The target is a bacterial Ig-like domain-containing protein from Myroides.

Target sequence: MKKYILVSALAFGGVLLTSCQSKESKAEQVEEKVETSNSEMTSKELADQVEFKAVKEVYAEAPDMLKVKMKNNSTYTLNMGTDYSIAVLKNEEWTDFDMTGTAFTLMLQIVPVDEEVSFEMSLFKDIFTYDKGTYRFTKTINGGEHSFQKSVEFTIE

Starting binder: QKPLIQISLDEFVEIVEELFRENGYDNDEASLEFRRVREKAGDKGDRSAVFSERFKVLEKYPELLKKLQAALNKIRR

Predicted complex (target, then binder):
């Protein structure tokens, strides 16, 4: 039974690692017929109920911290780690930064139902150089059984 | 504009384990699974998956999830 495991594997990736020692029980649970396309569509529906935006989108020079807001319009309490990825737009493609050498605290971030929260994300300017261009910060967010990504963009002109 | 709720893994686990205990779920399979995940968190593994797995357990107990949110709001002041 193929359940669009890529999306489920992102949500189950840690579960799969956590349950490596119980692979035999997982084999028996494979009989459960879960429509993976339904799971993917459900995660997309949840993602559409979460707003994530930069407070300021255009800069004359790279800030030290990107200020953002997240609004949870879903029925799930959202949770996420402190980690995120950074990419720059080059030749019409997003190029991910190599996050080796960055450090994220072991903290849980929570956005209750119906709340709009604000926070900041470092540009790690001690590690990365920001030329003029368009940049994207991406967080992986969880709610219930779902895992999805949301991004904010900003430009340095 | 509310500040983001942010809490260490250890503090989060302590709050949740107390909530399980106070509400009579101490020997529930979910409470036991939650404790095992705490032990694995010391391995420095994929921490995002550890958080997600723990919230999946809590979603089975919506009254506990409400009490957790109240406790976390207290930390936020």

All structures and binding effects here are computed predictions, not experimental findings.

Does swapping the binder's Arg76 to Leu help or hurt?

Prediction: It hurts. Arg76, near the binder's C-terminus, forms a salt bridge with target Glu115. Leucine cannot pair with that charge and finds no lasting contact, and the binder shifts position. The lost bridge may contribute, though that is only an inference. The starting binder remains the parent sequence.

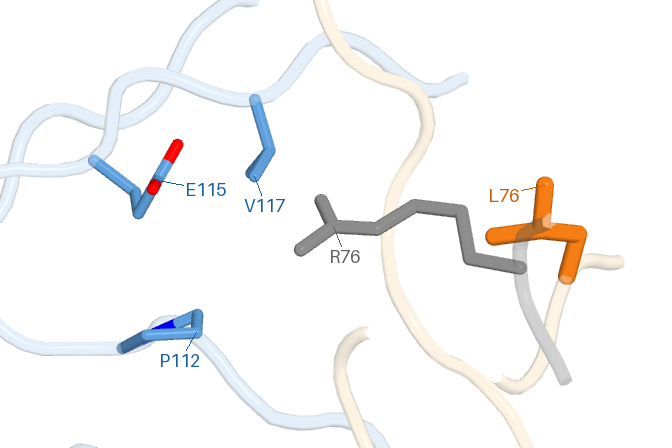
Arg76 to Leu near target Pro112, Glu115 and Val117, with the old side chain gray, the new one orange and target residues blue. Dashes in these pictures mark polar contacts in a single prediction; the discussion ignores those that don't recur across predictions.

What's the verdict on Gln1 to Ser together with Ser8 to Pro?

Prediction: Favourable, with improved binding. Gln1 rests against target Lys69, whereas the smaller serine settles against target Glu116 and Val117 and hydrogen-bonds to Ser118. At the end of the binder's strand, Ser8 only grazes target Leu106 and Met107, while proline packs against Met107. Either swap could be responsible, and both enter the parent sequence.

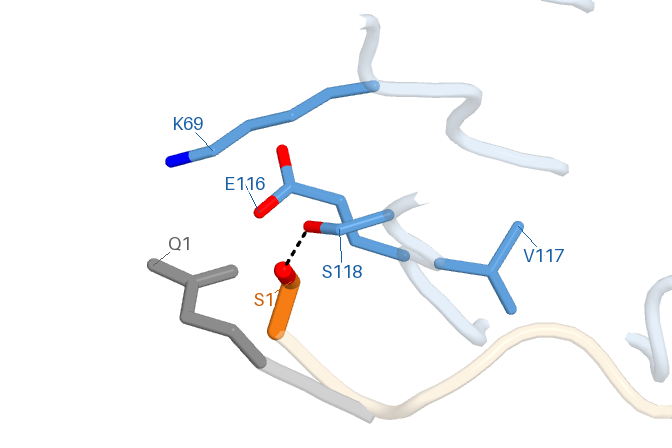
Gln1 to Ser, with target Lys69, Glu116, Val117 and Ser118.

Where does a variant with Gln69 to Met and Arg76 to Lys stand against the parent sequence?

Prediction: About level. In the binder's fourth helix, methionine trades Gln69's hydrogen bond to target Thr77 for packing against Thr77, Ile110 and Pro112. Lys76 keeps the charge but loses the bridge to target Glu115. Either the changes offset each other or that bridge matters little. Neither swap is kept.

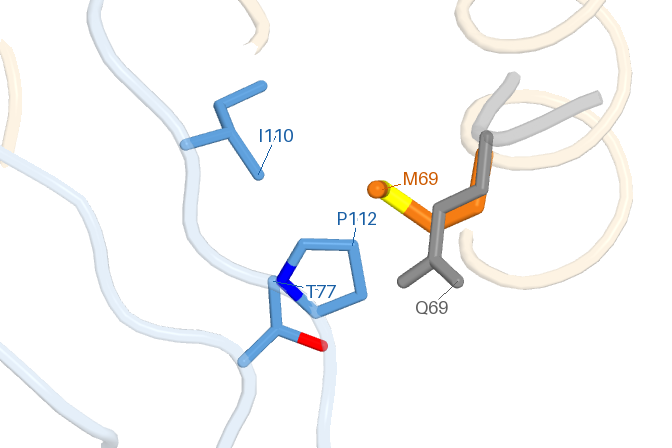
Gln69 to Met, with target Thr77, Ile110 and Pro112.

What's the effect of Phe55 to Asp on binding?

Prediction: Strongly negative. From the binder's third helix, Phe55 lies against target Asn79, Leu108 and Ile110. Aspartate holds none of them, the binder moves, and its Ile7 and Arg47 lose packing too. A short, charged side chain is probably a poor substitute for a large ring on this mostly hydrophobic patch. Phe55 stays.

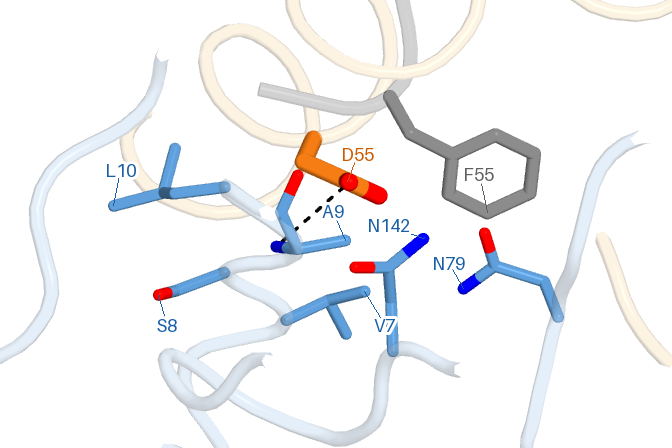
Phe55 to Asp, with the old binder laid onto the new pose, near target Val7, Ser8, Ala9, Leu10, Asn79 and Asn142.

Do Ser1 to Gly and Leu4 to Ile, taken together, help or hurt?

Prediction: Neither. Glycine gives up Ser1's hydrogen bond to target Ser118 and only brushes the surface. Further along the binder's N-terminal loop, isoleucine preserves Leu4's backbone bond to target Ser118 and its packing on Gln109, Val117 and Phe119, and adds Val111. The parent sequence is unchanged.

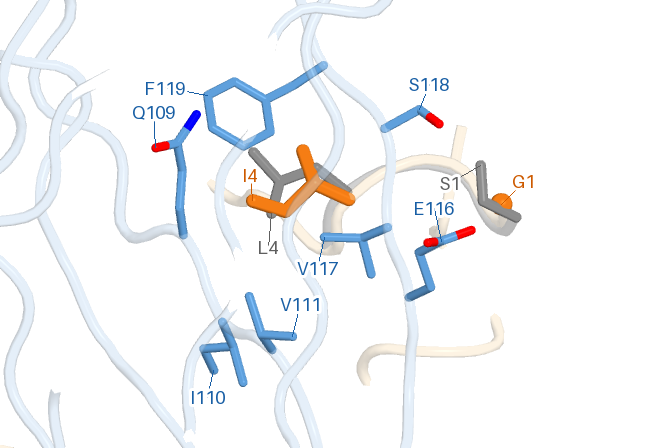
Leu4 to Ile and Ser1 to Gly, with target Gln109, Val111 and Glu116 through Phe119.

What's the verdict on Leu4 to Ile alone?

Prediction: Neutral, with binding essentially unchanged. Isoleucine again keeps leucine's contacts and reaches target Val111, while the binder's Ser1 loses its hydrogen bond to target Ser118. The site seems to accept either hydrophobic shape, and Leu4 is retained.

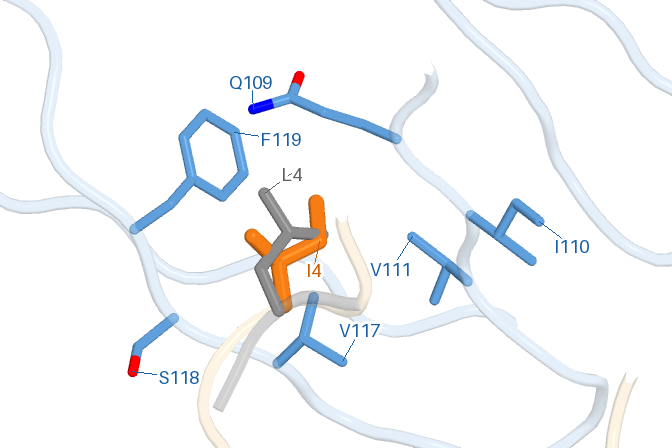
Leu4 to Ile, with the old binder laid onto the new pose, beside target Gln109, Val111, Val117 and Phe119.

How does a variant with Lys2 to His and Gln6 to Ser compare with the parent sequence?

Prediction: It falls behind. Histidine keeps Lys2's backbone bonds to target Glu116 and Ser118 but, being mostly uncharged, loses the salt bridge to Glu115. On the binder's strand, serine appears too short to reproduce Gln6's hydrogen bond and packing with target Gln109. Either loss could account for the decline, and both swaps are dropped.

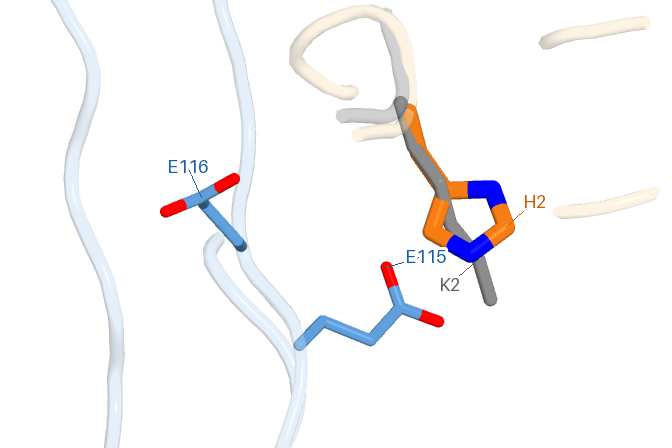
Lys2 to His, with the old binder laid onto the new pose, beside target Glu115 and Glu116.

What does Leu4 to Thr do to binding?

Prediction: Negative. Threonine still touches target Val117 and Phe119, but loses the packing on Gln109 and the backbone bond to Ser118. The binder's Gln6 also loses its hydrogen bond to target Gln109. Since similarly branched isoleucine is tolerated, threonine's smaller size and polarity are the likely trouble. Leu4 stays.

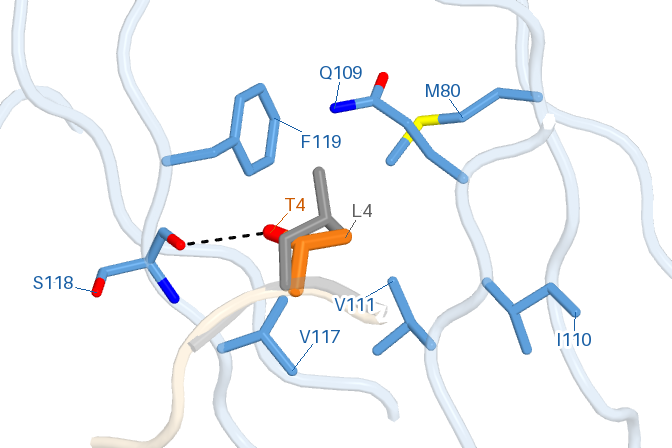
Leu4 to Thr, with target Gln109, Val111, Val117, Ser118 and Phe119.

Does Arg47 to Lys help or hurt?

Prediction: Neither. Arg47, in the binder's third helix, lies against target Asp83, Phe104 and Leu106 and hydrogen-bonds to the backbone of Phe104 and Thr105. Lysine keeps only the Leu106 contact, suggesting that arginine's extra interactions add little overall. The swap is not adopted.

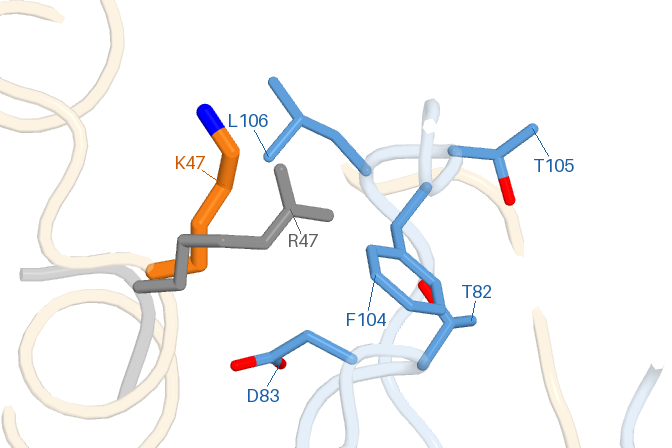
Arg47 to Lys, with target Asp83, Phe104, Thr105 and Leu106.

What's the verdict on Phe51 to Met with Lys56 to His?

Prediction: Neutral, with about the same binding. Both sit in the binder's third helix. Phe51 covers target Gly81 and Leu106 through Leu108, whereas methionine makes no stable contact. His56 keeps lysine's contact with target Glu145 and adds Gly144. The contacts do not explain why losing so much packing costs so little. Neither swap is kept.

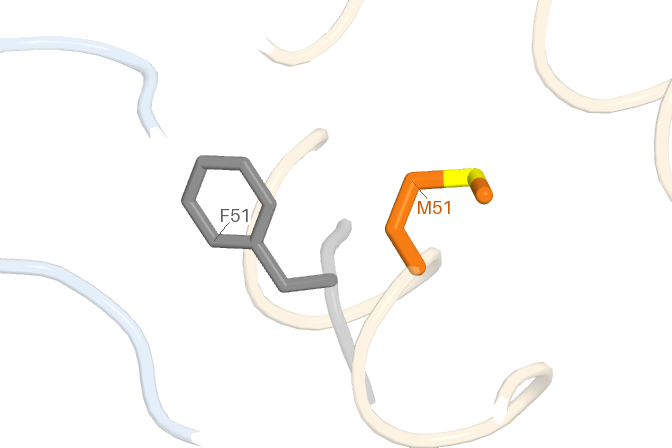
Phe51 to Met, with the old binder laid onto the new pose and no target residue close enough to draw.

Where does Ile7 to Leu plus Leu65 to Ser stand relative to the parent sequence?

Prediction: Behind it. On the binder's strand, Leu7 keeps isoleucine's backbone bond and packing with target Leu108. In the fourth helix, Ser65 loses leucine's faint touch on target Thr77. The binder shifts, and its Ser48 loses a hydrogen bond to target Asn142. Disturbed packing within the binder is possible, but the contacts single out neither swap. Both are discarded.

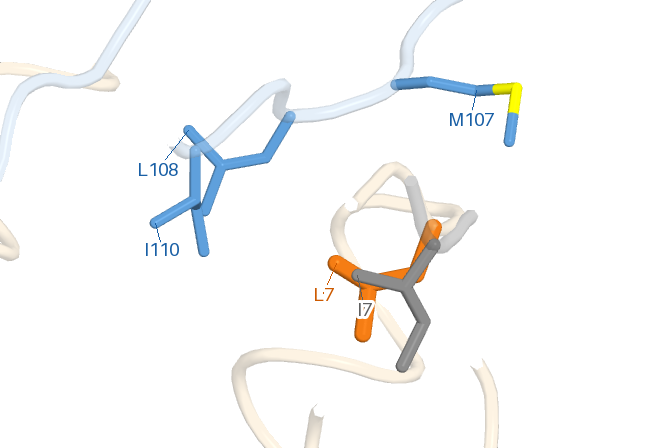
Ile7 to Leu, with the old binder laid onto the new pose, beside target Met107, Leu108 and Ile110.

What effect does Lys56 to Gln have on binding?

Prediction: Neutral. Glutamine lies against target Glu145, as lysine does, and also reaches Gly144. A positive charge seems optional here despite the acidic neighbour. Lys56 remains.

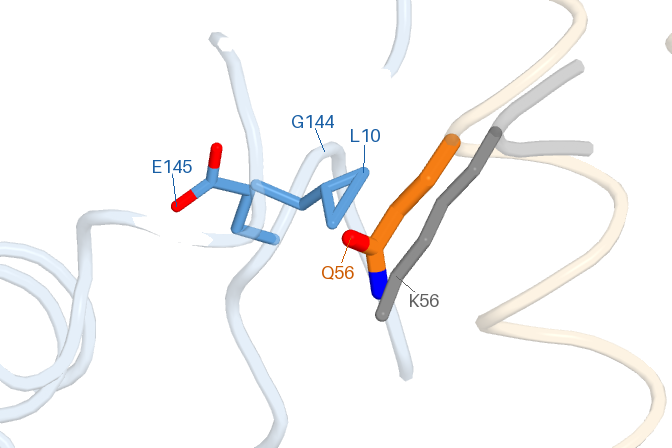
Lys56 to Gln, with target Leu10, Gly144 and Glu145.

Does pairing Arg47 to Glu with Phe51 to Tyr help or hurt?

Prediction: Neither. Of arginine's target partners, Glu47 retains only Leu106. Tyr51 keeps target Gly81 and Leu108, trades Leu106 for Met80, and hydrogen-bonds to the backbone of Met107. Even a charge reversal is tolerated in this pairing, though tyrosine may be compensating. The parent sequence stands.

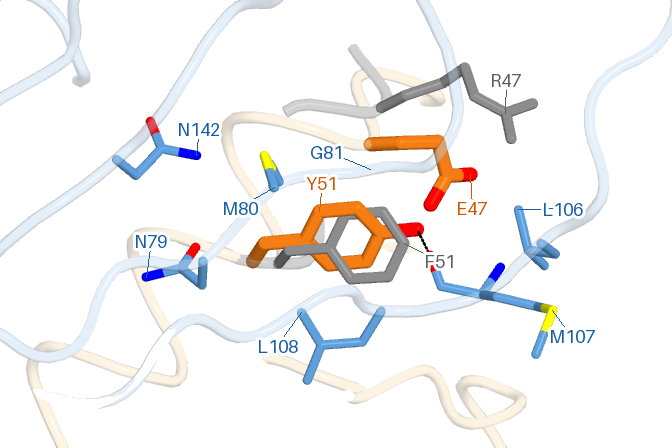
Phe51 to Tyr and Arg47 to Glu, with target Met80, Gly81 and Leu106 through Leu108.

What's the verdict on Phe12 to Ile?

Prediction: Unfavourable, with weaker binding. From the binder's first helix, both side chains touch target Leu108. With isoleucine, however, the binder moves, Arg47 leaves target Asp83 and Phe104, and Ser48 loses its hydrogen bond to target Asn142. The larger ring may brace the binding face, and it is retained.

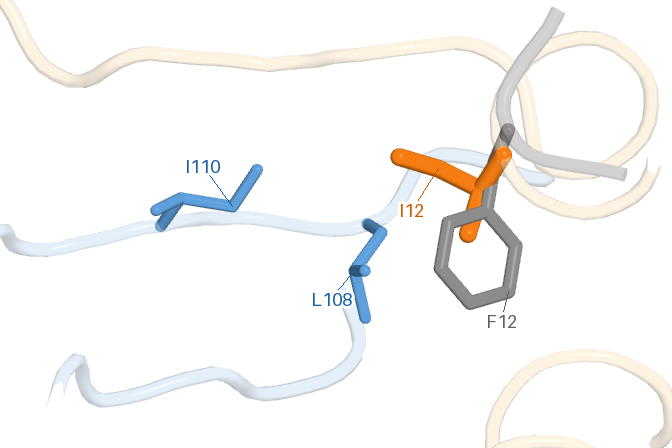
Phe12 to Ile, with the old binder laid onto the new pose, beside target Leu108 and Ile110.

How does a variant with Leu9 to Ser and Asn73 to Lys fare against the parent sequence?

Prediction: It comes out ahead. At the start of the binder's first helix, Ser9 preserves leucine's backbone bond and packing with target Leu106. In the fourth helix, Asn73 has no steady partner, while the longer lysine reaches target Pro112 and brings positive charge toward the Glu115 region. The binder's Ser48 also changes hydrogen-bond partners. The credit cannot be divided, and both swaps are carried forward.

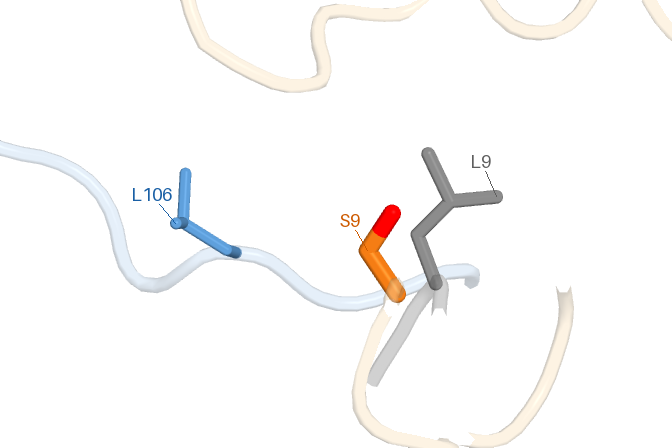
Leu9 to Ser, with target Leu106.

What's the effect of Ser48 to Asp together with Ser52 to Asp?

Prediction: Negative. In the binder's third helix, Ser48 hydrogen-bonds with target Gly81, Thr140 and Asn142, and aspartate loses all of this. Asp52 still touches target Asn142 as serine does, but the binder shifts. Added negative charge may suit this surface poorly, with target Asp83 and Glu145 nearby. Both serines stay.

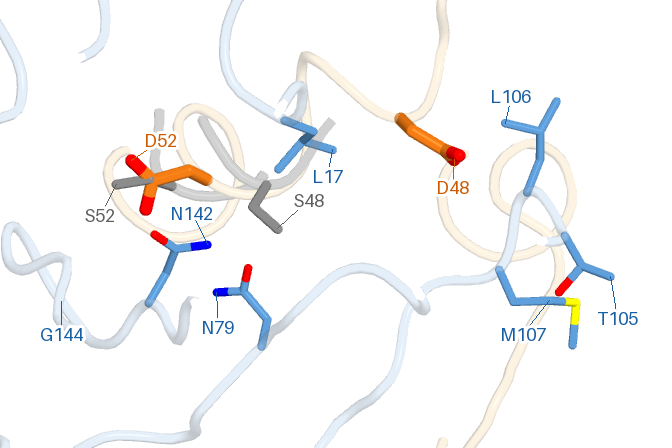
Ser48 to Asp and Ser52 to Asp, with the old binder laid onto the new pose, near target Asn79, Leu106, Met107 and Asn142.

Does Ile5 to Leu help or hurt?

Prediction: It helps. Just before the binder's strand, both residues form a backbone bond with target Ile110 and pack against Ile110 and Pro112. Elsewhere, the binder's Arg47 trades target Asp83 for Leu106, and Ser48 trades bonds to target Gly81 and Thr140 for another to Asn142. Leucine may fit more comfortably, but the local contacts show no clear reason. Leu5 joins the parent sequence.

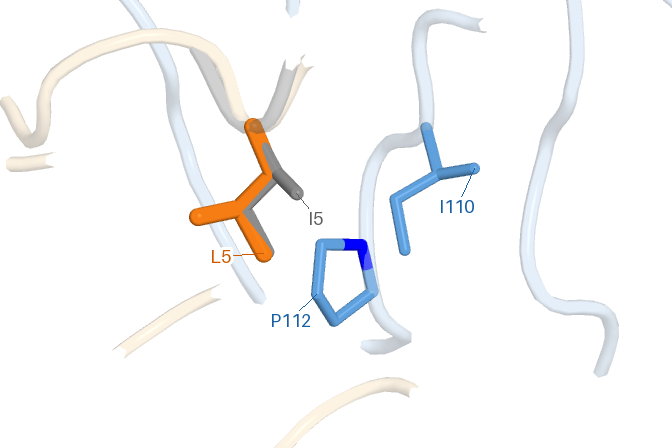
Ile5 to Leu, with target Ile110 and Pro112.

What's the verdict on Ser1 to Gly by itself?

Prediction: Unfavourable, as binding weakens. Glycine loses serine's packing on target Glu116 and Val117 and its hydrogen bond to Ser118. The binder shifts, and Leu4's backbone bond to target Ser118 goes too. Serine may anchor the terminus, but this seems to depend on context, since glycine is tolerated alongside Ile4 in the earlier parent sequence. Ser1 stays.

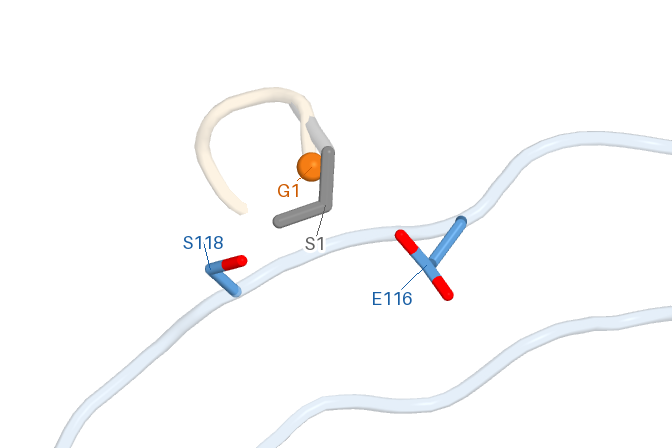
Ser1 to Gly, with the old binder laid onto the new pose, beside target Glu116 and Ser118.

Where does Leu4 to Ile with Phe51 to Met stand against the parent sequence?

Prediction: Level with it. Ile4 reproduces leucine's contacts. Met51 keeps target Leu108 but loses Met80, Gly81 and Met107. The binder's Ser48 turns from target Asn142 to Asp83, and Ser9 gains a hydrogen bond to the backbone of target Leu106, which may offset the losses. Neither swap is kept.

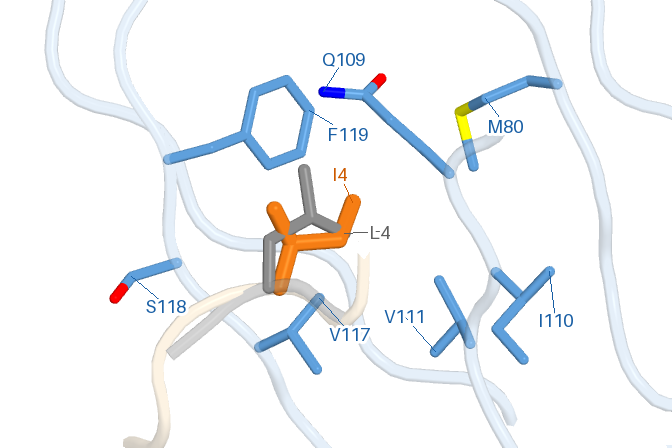
Leu4 to Ile, with target Gln109, Val111, Val117, Ser118 and Phe119.

The best design overall carries Gln1 to Ser, Ile5 to Leu, Ser8 to Pro, Leu9 to Ser and Asn73 to Lys. It is predicted to bind far better than the starting binder, with a confidently modelled interface.

Final binder: SKPLLQIPSDEFVEIVEELFRENGYDNDEASLEFRRVREKAGDKGDRSAVFSERFKVLEKYPELLKKLQAALKKIRR

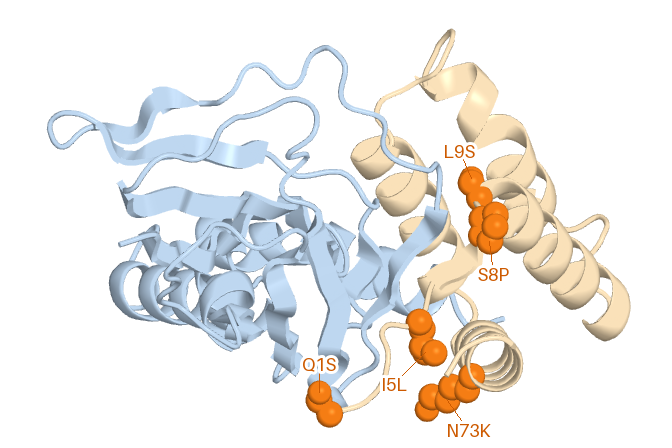
The final complex, with the target pale blue, the binder pale orange and side chains that differ from the start as orange spheres.

So what does this target want? The predictions favour an extended binder N-terminus that makes backbone bonds with target Leu106, Leu108, Ile110, Glu116 and Ser118. Along it, they favour serine at binder position 1, leucine or isoleucine at 4, and leucine at 5. Lys2 and Gln6 are worth keeping together for target Glu115 and Gln109. Pro8, Ser9 and Lys73 each arrive with a partner swap, so their separate value is uncertain, although Lys73 bridges to target Glu115 in the final model.

From the binder's helices, the predictions favour aromatic Phe55 and Phe12 against target Leu108, and small, uncharged serines at 48 and 52 near target Asn142. Binder positions 47, 51 and 56 are more forgiving. The swaps to avoid are aspartate at 55 above all, then paired aspartates at 48 and 52, threonine at 4, isoleucine at 12, leucine at 76, Leu7 combined with Ser65, and glycine alone at 1.